A nanobody against the MTTase N-terminal domain

A histidine on a helix of the target, met by a serine, an arginine and a tryptophan from the starting nanobody's framework, is the landmark of this binding site. The target is the MTTase N-terminal domain of tRNA-2-methylthio-N(6)-dimethylallyladenosine synthase from Citrifermentans bemidjiense, and the binder is a VHH of 118 residues. All structures and binding effects described here are computed, not measured.

Target sequence: KKLYLETFGCQMNVSDSEKIVTLMKGMGYQQTQDPVDADLVLLNTCSIRATAEQRVYGHLGKFKSIKKTKPGLIIGVGGCVAQQEGEKLLKKAPFVNLVFGTHNLHLLQGMVAAAEE

Starting binder: ELQLVESGGGLVQAGGSLTVSCAASGRTFSDYAVGWSRQAPGKERELVAVIGRRGSTYYADTVKGRFTISRDNAKNTLYLQMNSLKPEDTAMYYCAAIGAKRRPLVYWGQGTQVTVSG

Backbone model:
Amino acid sequence: KKLYLETFGCQMNVSDSEKIVTLMKGMGYQQTQDPVDADLVLLNTCSIRATAEQRVYGHLGKFKSIKKTKPGLIIGVGGCVAQQEGEKLLKKAPFVNLVFGTHNLHLLQGMVAAAEE
Amino acid sequence: ELQLVESGGGLVQAGGSLTVSCAASGRTFSDYAVGWSRQAPGKERELVAVIGRRGSTYYADTVKGRFTISRDNAKNTLYLQMNSLKPEDTAMYYCAAIGAKRRPLVYWGQGTQVTVSG
């Protein structure tokens, strides 16, 4: 299984991204640098400005396109934005399968397992 | 809003067994993957087990083979059967509901304390 992980923003997001990689390695995911090759794509973002938010939705649009040819693709968004703006994000991007934040990062393995079902 | 209340915690001897329960109200569990986390004093909260909407299960390595998660959607109740308990299982146990699709948010209960002595 392959994980594509994109990290934007603050140093706290970098630390969370390292935890994410470790957690998903425990589920048999190895990182890939190509989202087309992935079974799981995760954005870990802290969107403070409008230009950063546009980048997030741009990346989500790319993942949506990949999901059309790979329907089993699991798409997740996390970080500061997801914690504060999760419902708003899901209204704009309903194809997103999971949303995680700093308070529930420990549940990520369970979230992915549930999404694989 | 989905509300979660844990119960069944207590003091138990090492090697013993205990079942904790989580009752949901306000909404049904059927739309959620549900699970248990725990937090021991001075440690970070960790995942214990999750059961999906269709019954698939995931267990942390530290509890696999000793703990069993189950759900009863008719009673809106989640269970965790804990066997062969060890002192390191001592923690506050939290119920969590994980939304899917339109509502992939996490809801938490207040926790129930499990203490394993000996």
């Amino acid at each position: 299984k392959k994980l594509y992980l994109e990290t934007f923003g603050c140093q706290m997001n970098v630390s969370d991204s390292e935890k994410i990689v470790t957690l998903m390695k425990g589920m048999g995911y190895q990182q890939t640098q190509d989202p087309v090759d992935a079974d799981l794509v995760l954005l870990n973002t802290c969107s403070i400005r409008a230009t950063a938010e546009q980048r997030v939705y741009g990346h989500l649009g790319k993942f949506k396109s990949i999901k059309k040819t790979k329907p089993g693709l699991i798409i997740g968004v996390g970080g500061c934005v997801a914690q504060q703006e999760g419902e708003k994000l899901l209204k704009k991007a309903p194809f997103v399968n999971l949303v995680f934040g700093t308070h529930n990062l420990h549940l990520l393995q369970g979230m992915v397992a549930a999404a694989e079902e | 809003e989905l509300q979660l209340v844990e119960s069944g915690g207590g003091l138990v001897q090492a090697g013993g067994s205990l079942t904790v329960s989580c009752a949901a109200s306000g909404r049904t569990f059927s739309d959620y993957a549900v699970g248990w986390s725990r937090q021991a004093p001075g440690k970070e909260r960790e995942l214990v087990a999750v059961i999906g909407r269709r019954g698939s299960t995931y267990y942390a390595d530290t509890v696999k083979g000793r703990f069993t998660i189950s759900r009863d959607n008719a009673k809106n109740t989640l269970y965790l059967q804990m066997n062969s308990l060890k002192p390191e299982d001592t923690a506050m146990y939290y119920c969590a509901a994980i939304g899917a699709k339109r509502r992939p948010l996490v809801y938490w209960g207040q926790g129930t304390q499990v203490t394993v002595s000996g």

Numbering is sequential along each chain and follows no antibody scheme. Swaps always refer to the binder. Each mutant is built on and compared with the reference, the best design so far, which is initially the starting binder.

(1) G52L with P104L is predicted to be a neutral change. In CDR2, glycine 52 only grazes target E117, whereas leucine lies against target A113, A114 and E117. In CDR3, leucine 104 keeps target L90 and V99 and trades L98 for G86 and E87. Binder G55 and S56 lose backbone hydrogen bonds to target E117, which may offset the added packing. Neither swap is kept.

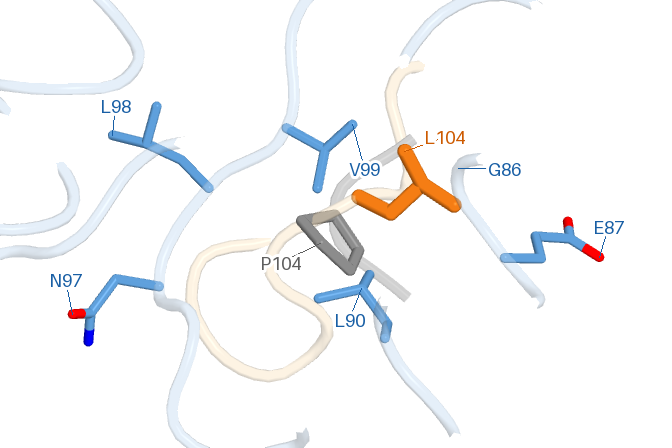
P104L beside target E87, L90 and V99, with the old side chain gray, the new one orange and target residues blue. These views use one predicted model apiece and draw its polar contacts as dashes; a bond that most other predictions lack is treated as absent in the text.

(2) As far as modelled binding goes, the combination of G52L, Y58W, G99P and K101R is beneficial. Leucine 52 again covers target A113, A114 and E117. Proline 99 reaches target M111 where glycine had no stable contact, and arginine 101 rests on target L90, P94 and N97 where lysine only brushed V96. Tryptophan 58 keeps target Q109 but loses tyrosine's hydrogen bond and wider packing. Better coverage of nonpolar surface plausibly explains the gain, though no swap can be credited alone. This mutant becomes the reference.

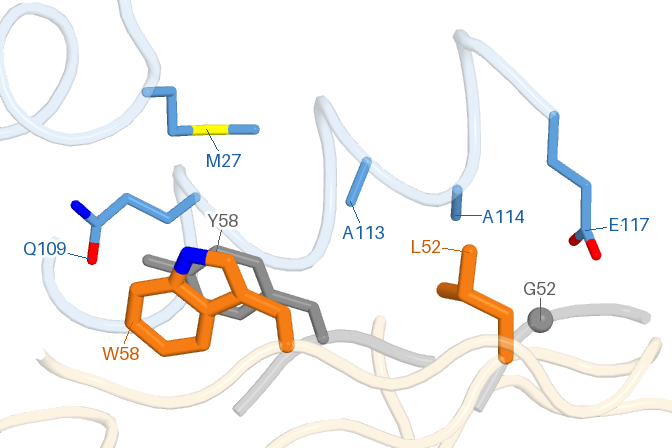
Y58W and G52L with target M27, Q109, A113, A114 and E117.

(3) Against the reference, the R53T and R101V mutant ties on predicted affinity. Threonine 53 hydrogen-bonds to target E117, which arginine hardly reached. Valine 101 holds target L90 and N97 and exchanges P94 for L98, suggesting that a small nonpolar side chain can serve here. The reference stands.

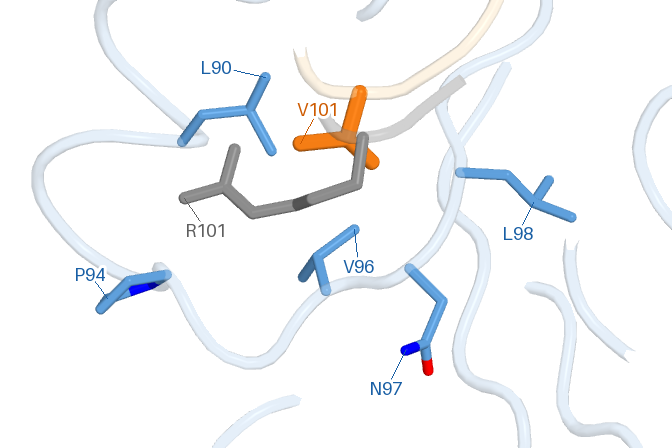
R101V with target L90, P94, N97 and L98.

(4) Computed affinity after R101T and R102N is probably reduced. Threonine 101 gives up arginine's packing and only skims target N97. Position 102, previously free, now hydrogen-bonds to the backbone of target P94, V96 and N97. These bonds may not repay the lost packing, which includes binder L47 on target L107 and Q109, and binder P99 on target M111. Both swaps are dropped.

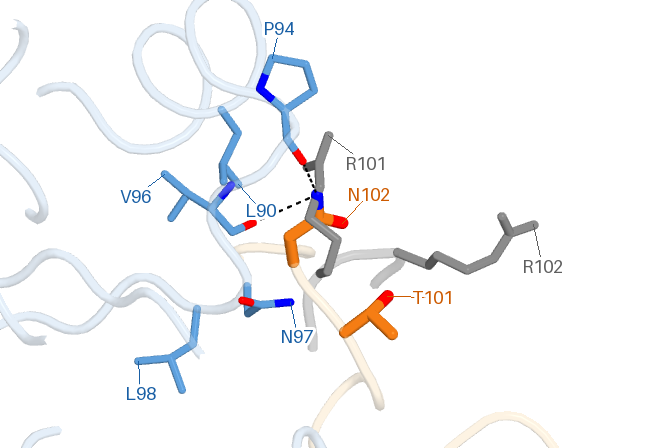
R102N and R101T near target P94, V96 and N97, with the old binder laid onto the new pose.

(5) Predicted binding, given A96F and A100R, stays level. Phenylalanine 96 meets target L107 just as alanine does, and arginine 100 finds no lasting partner where alanine brushed target N97. Elsewhere, binder R102 gains target L90 and P94, while binder L47, W58 and P99 lose packing. The extra bulk appears to redistribute contacts without net benefit, and it is not retained.

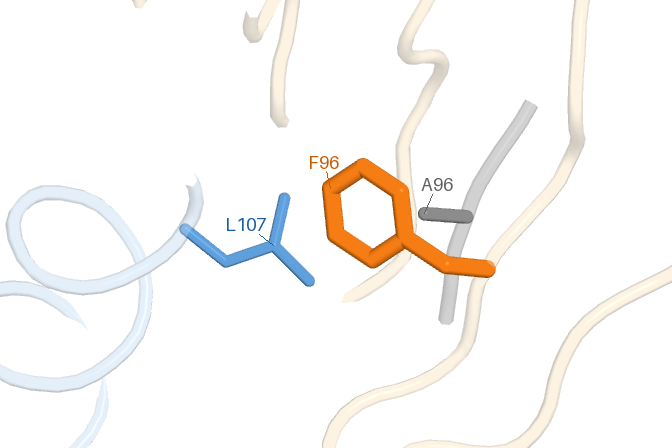
A96F beside target L107.

(6) Next to the reference, the R101V and L105Y mutant is expected to bind equally well. Valine 101 again keeps target L90 and N97 without P94, and tyrosine 105 largely loses leucine's contact with target E87. Those contacts seem dispensable, or are balanced by binder V106 settling on target L107. The reference is unchanged.

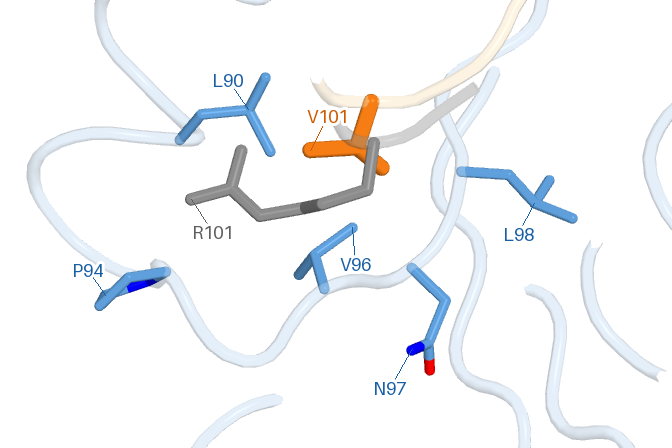
R101V with target L90, P94 and N97.

(7) R101S, R103N, P104L and L105K together make a neutral change in the prediction. Serine 101 leaves target L90 and P94 but forms a backbone hydrogen bond with N97, while binder R102 takes over target P94. Leucine 104 adds target G86 and V99, lysine 105 loses target E87, and position 103 stays unengaged. This stretch of CDR3 appears to have several comparable arrangements. None of the swaps is carried forward.

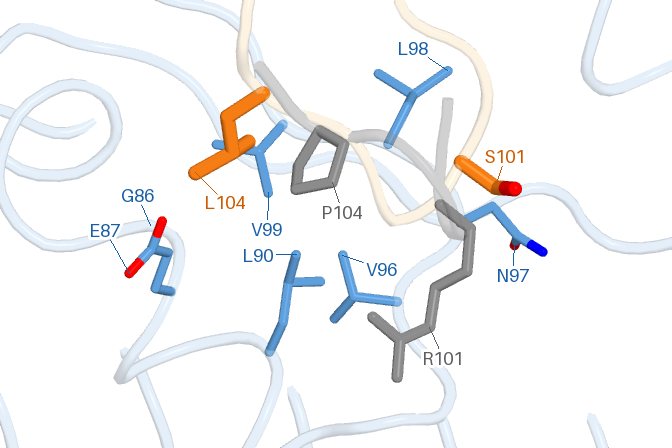
P104L and R101S with target G86, E87, L90, N97 and V99.

(8) For predicted binding, V34M with S56G is slightly beneficial. Neither position holds a stable contact with the target before or after. Binder V106 gains target L107, but it does so in neutral mutants too, so the contacts do not explain the improvement. Both swaps enter the reference.

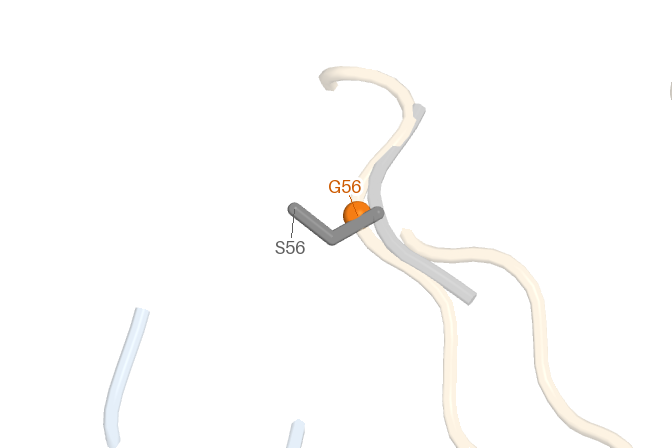
S56G, with no target residue close enough to be drawn.

(9) The F29I and P104L mutant ties with the reference on modelled affinity. Position 29 stays out of the interface. Leucine 104 lies against target G86, E87 and V99, where proline only grazed E87 and L90, but binder R101 loses a hydrogen bond to the backbone of target L90. Again, fuller packing at position 104 comes without evident benefit, and the mutant is set aside.

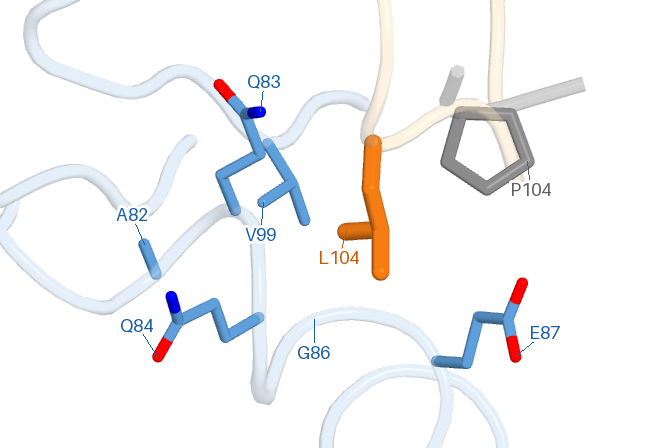
P104L near target G86, E87 and V99, with the old binder laid onto the new pose.

(10) Predicted affinity after V50H, R54Y, W58H and P104T is unchanged. Histidine 50 adds target Q109 to its contact with G110, and tyrosine 54 engages target E117 as arginine does. Histidine 58 replaces packing on target Q109 with a hydrogen bond, and threonine 104 bonds to target E87. These gains may be cancelled as binder L47 loses its packing and binder E44 its salt bridge to target K19. The reference remains.

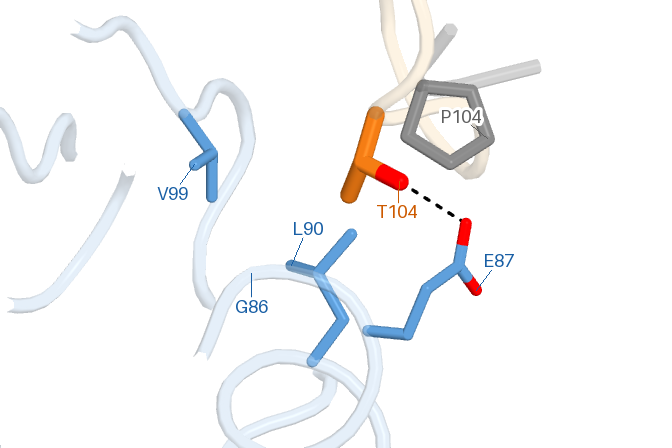
P104T with target G86, E87, L90 and V99.

(11) Given L52G and P99G, modelled binding drops sharply. Glycine 52 uncovers target A113 and A114 and scarcely reaches E117, while glycine 99 leaves target L107 and M111. A new salt bridge from binder R53 to target E117 does not compensate. Lost nonpolar packing is the likely cause, perhaps compounded by the flexibility that glycine gives both loops. The swaps are rejected.

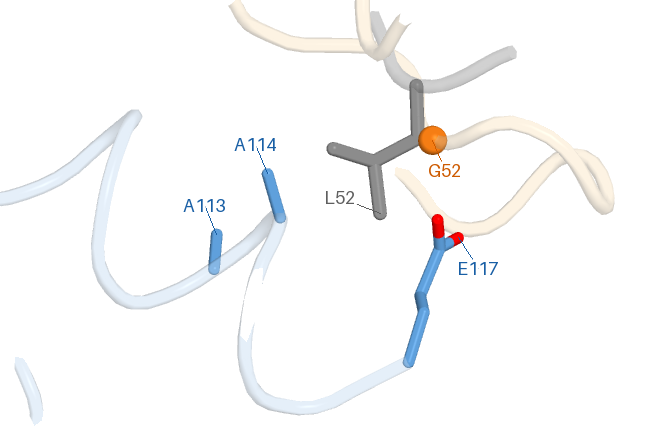
L52G with target A113, A114 and E117.

(12) Next to the reference, the W58N and R101M mutant is predicted to bind worse. Asparagine 58 loses the ring's packing on target Q109 and only brushes A113. Methionine 101 bonds to target N97 through its backbone but lacks arginine's packing and hydrogen bonds at target L90 and P94. The salt bridge to target K19 also disappears. Either swap could be responsible, and neither is kept.

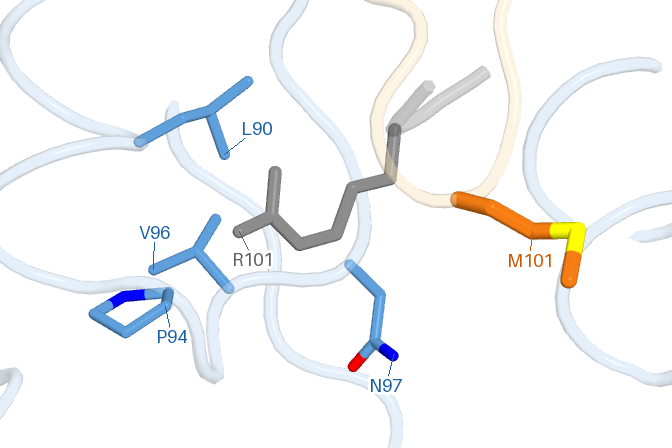
R101M with target L90, P94, V96 and N97.

(13) L52H, R54K, I98N and P99Q give what is predicted to be a far worse binder. The mutant cannot be placed reliably on the target, so its contacts are unknown. In the reference, binder L52, I98 and P99 together cover target L107, G110, M111, A113 and A114. Polar side chains are costly to bury without hydrogen-bond partners and probably suit this nonpolar face poorly. The reference stands.

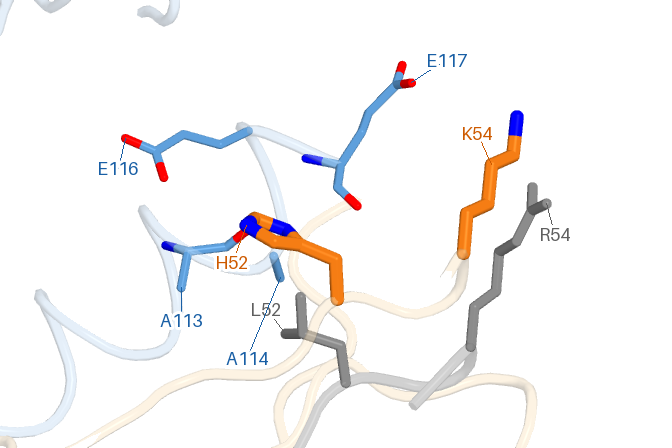
L52H and R54K with target A113, A114, E116 and E117.

(14) As far as computed binding goes, A33N with V106S is beneficial. Position 33 only skims target A114 in either form. Valine 106 rests on target L107, whereas serine hydrogen-bonds to target N104, and binder I98 picks up target L107. A small hydroxyl side chain seems to satisfy the polar edge of the site while the nonpolar patch stays covered, although its effect is not isolated. Both swaps join the reference.

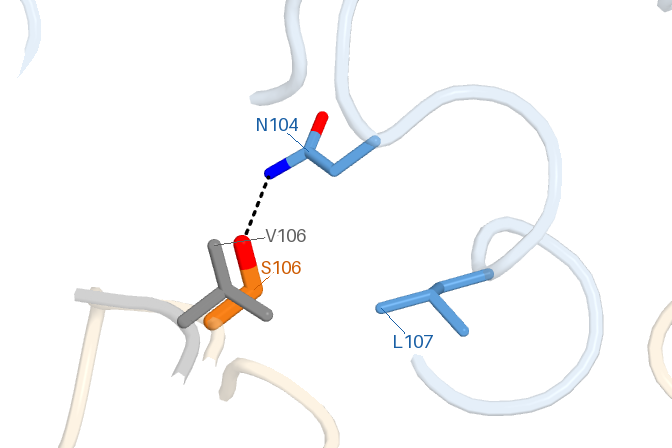
V106S with target N104 and L107.

(15) Against the reference, the R101W and S106L mutant loses heavily on predicted affinity. Tryptophan 101 spreads over target L90 and the loop from P94 to N97, but forfeits arginine's hydrogen bonds to the backbone of target L90 and V96. Leucine 106 presses on target H103 and N104 without serine's hydrogen bond. Binder W108 also leaves target L107, and the salt bridge to target K19 breaks. Bulk here may bury polar groups unpaired and disturb the framework's fit. The mutant is discarded.

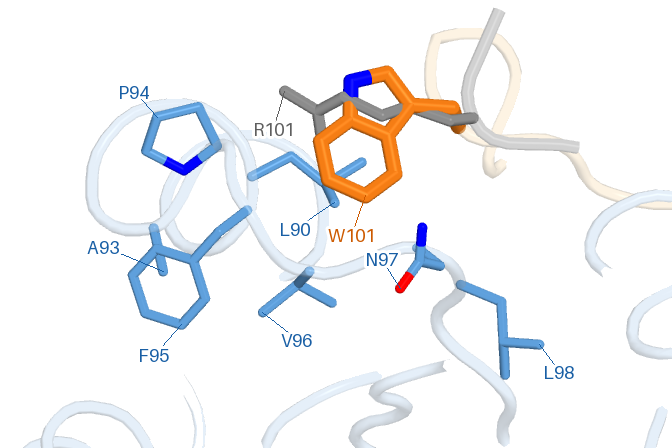
R101W with target L90, P94, F95, V96 and N97.

(16) Expected affinity after N33A, R101P, L105K and S106A is reduced. Proline 101, which cannot donate a hydrogen bond, touches only target N97. Alanine 106 loses the bond to target N104, and binder I98 slips off target L107. Contacts at positions 33 and 105 hardly change, so the lost hydrogen bonds are a plausible cause. These swaps are not kept.

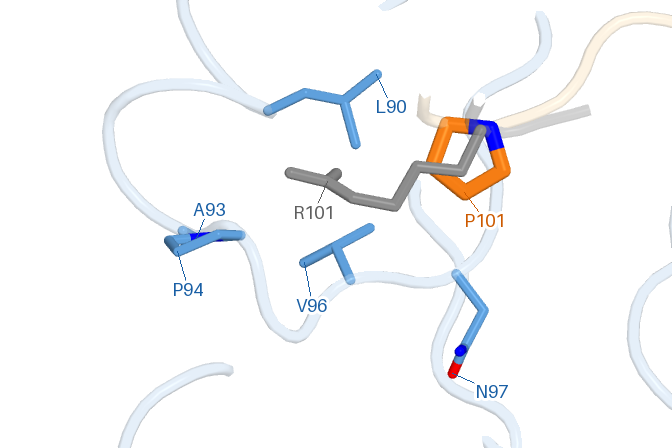
R101P with target L90, P94, V96 and N97.

(17) With L52G and W58Y, predicted binding falls steeply. Glycine 52 loses target A114 and most of its contact with E117, while tyrosine 58 keeps target M27 and Q109 and adds A113. Binder L47 comes away from target L107, and binder W108 from target H106 and L107. The shared swap with mutant 11 points to the missing leucine, although the tie in mutant 1 suggests that its value depends on the surrounding sequence. The reference holds.

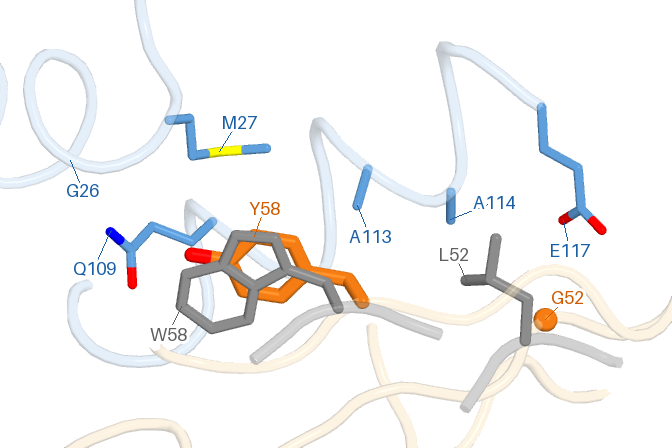
W58Y and L52G with target M27, Q109, A113, A114 and E117.

(18) Beside the reference, the N33A, A100S, R101G and S106A mutant is modelled to bind worse. Alanine 33 and serine 100 make only glancing contacts. Glycine 101 has just a backbone hydrogen bond with target N97 in place of arginine's contacts, and alanine 106 cannot bond to target N104. The losses resemble those of mutant 16, and a new salt bridge from binder R54 to target E117 apparently fails to repay them. The mutant is dropped.

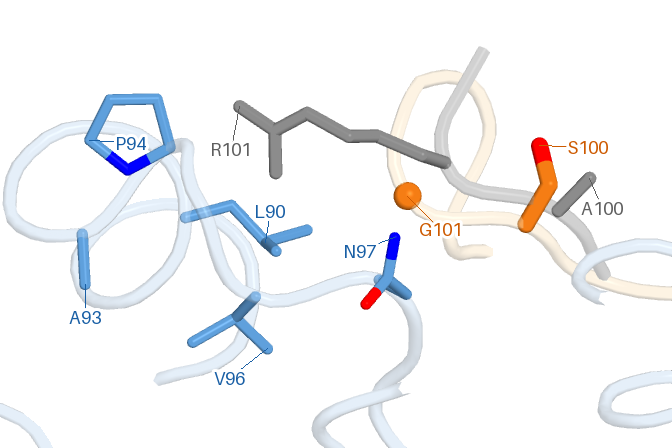
R101G and A100S with target L90, P94, V96 and N97.

The best design overall is mutant 14, which carries A33N, V34M, G52L, S56G, Y58W, G99P, K101R and V106S. It is predicted to bind far better than the starting binder, and its interface is modelled with confidence.

Final binder: ELQLVESGGGLVQAGGSLTVSCAASGRTFSDYNMGWSRQAPGKERELVAVILRRGGTWYADTVKGRFTISRDNAKNTLYLQMNSLKPEDTAMYYCAAIPARRRPLSYWGQGTQVTVSG

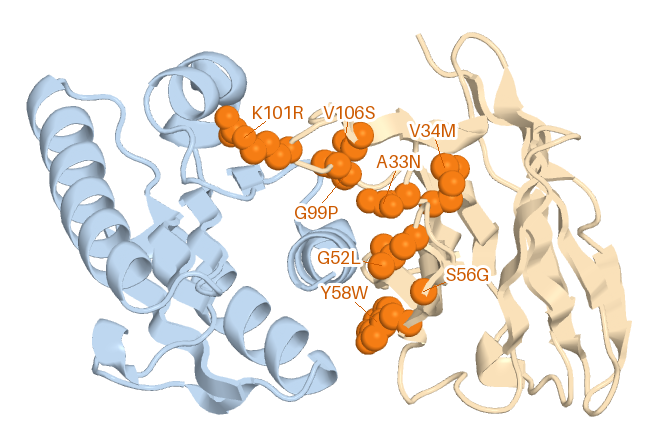
The whole final complex, with the target pale blue, the binder pale orange and side chains that differ from the start as orange spheres.

The predictions favor nonpolar coverage of the target's helical face from L107 to A114, supplied by binder L52, I98 and P99. The binder's framework supports this core, with L47 on target L107 and Q109, R45 and W108 on target H106, and E44 paired with target K19. An aromatic ring at binder position 58 appears to suit target Q109.

At the edges, the predictions favor a small hydrogen-bonding side chain at binder position 106, facing target N104, although serine's gain comes together with A33N. Arginine at binder position 101 suits the target backbone at L90 and V96, but valine and serine also appear there in neutral mutants. Binder positions 103 to 105 seem tolerant of change. Since every mutant combines swaps, these assignments remain inferences. The predictions disfavor glycine or polar residues in the nonpolar core and bulky hydrophobic residues at binder positions 101 and 106 together, and extra salt bridges to target E117 do not make up for losses elsewhere.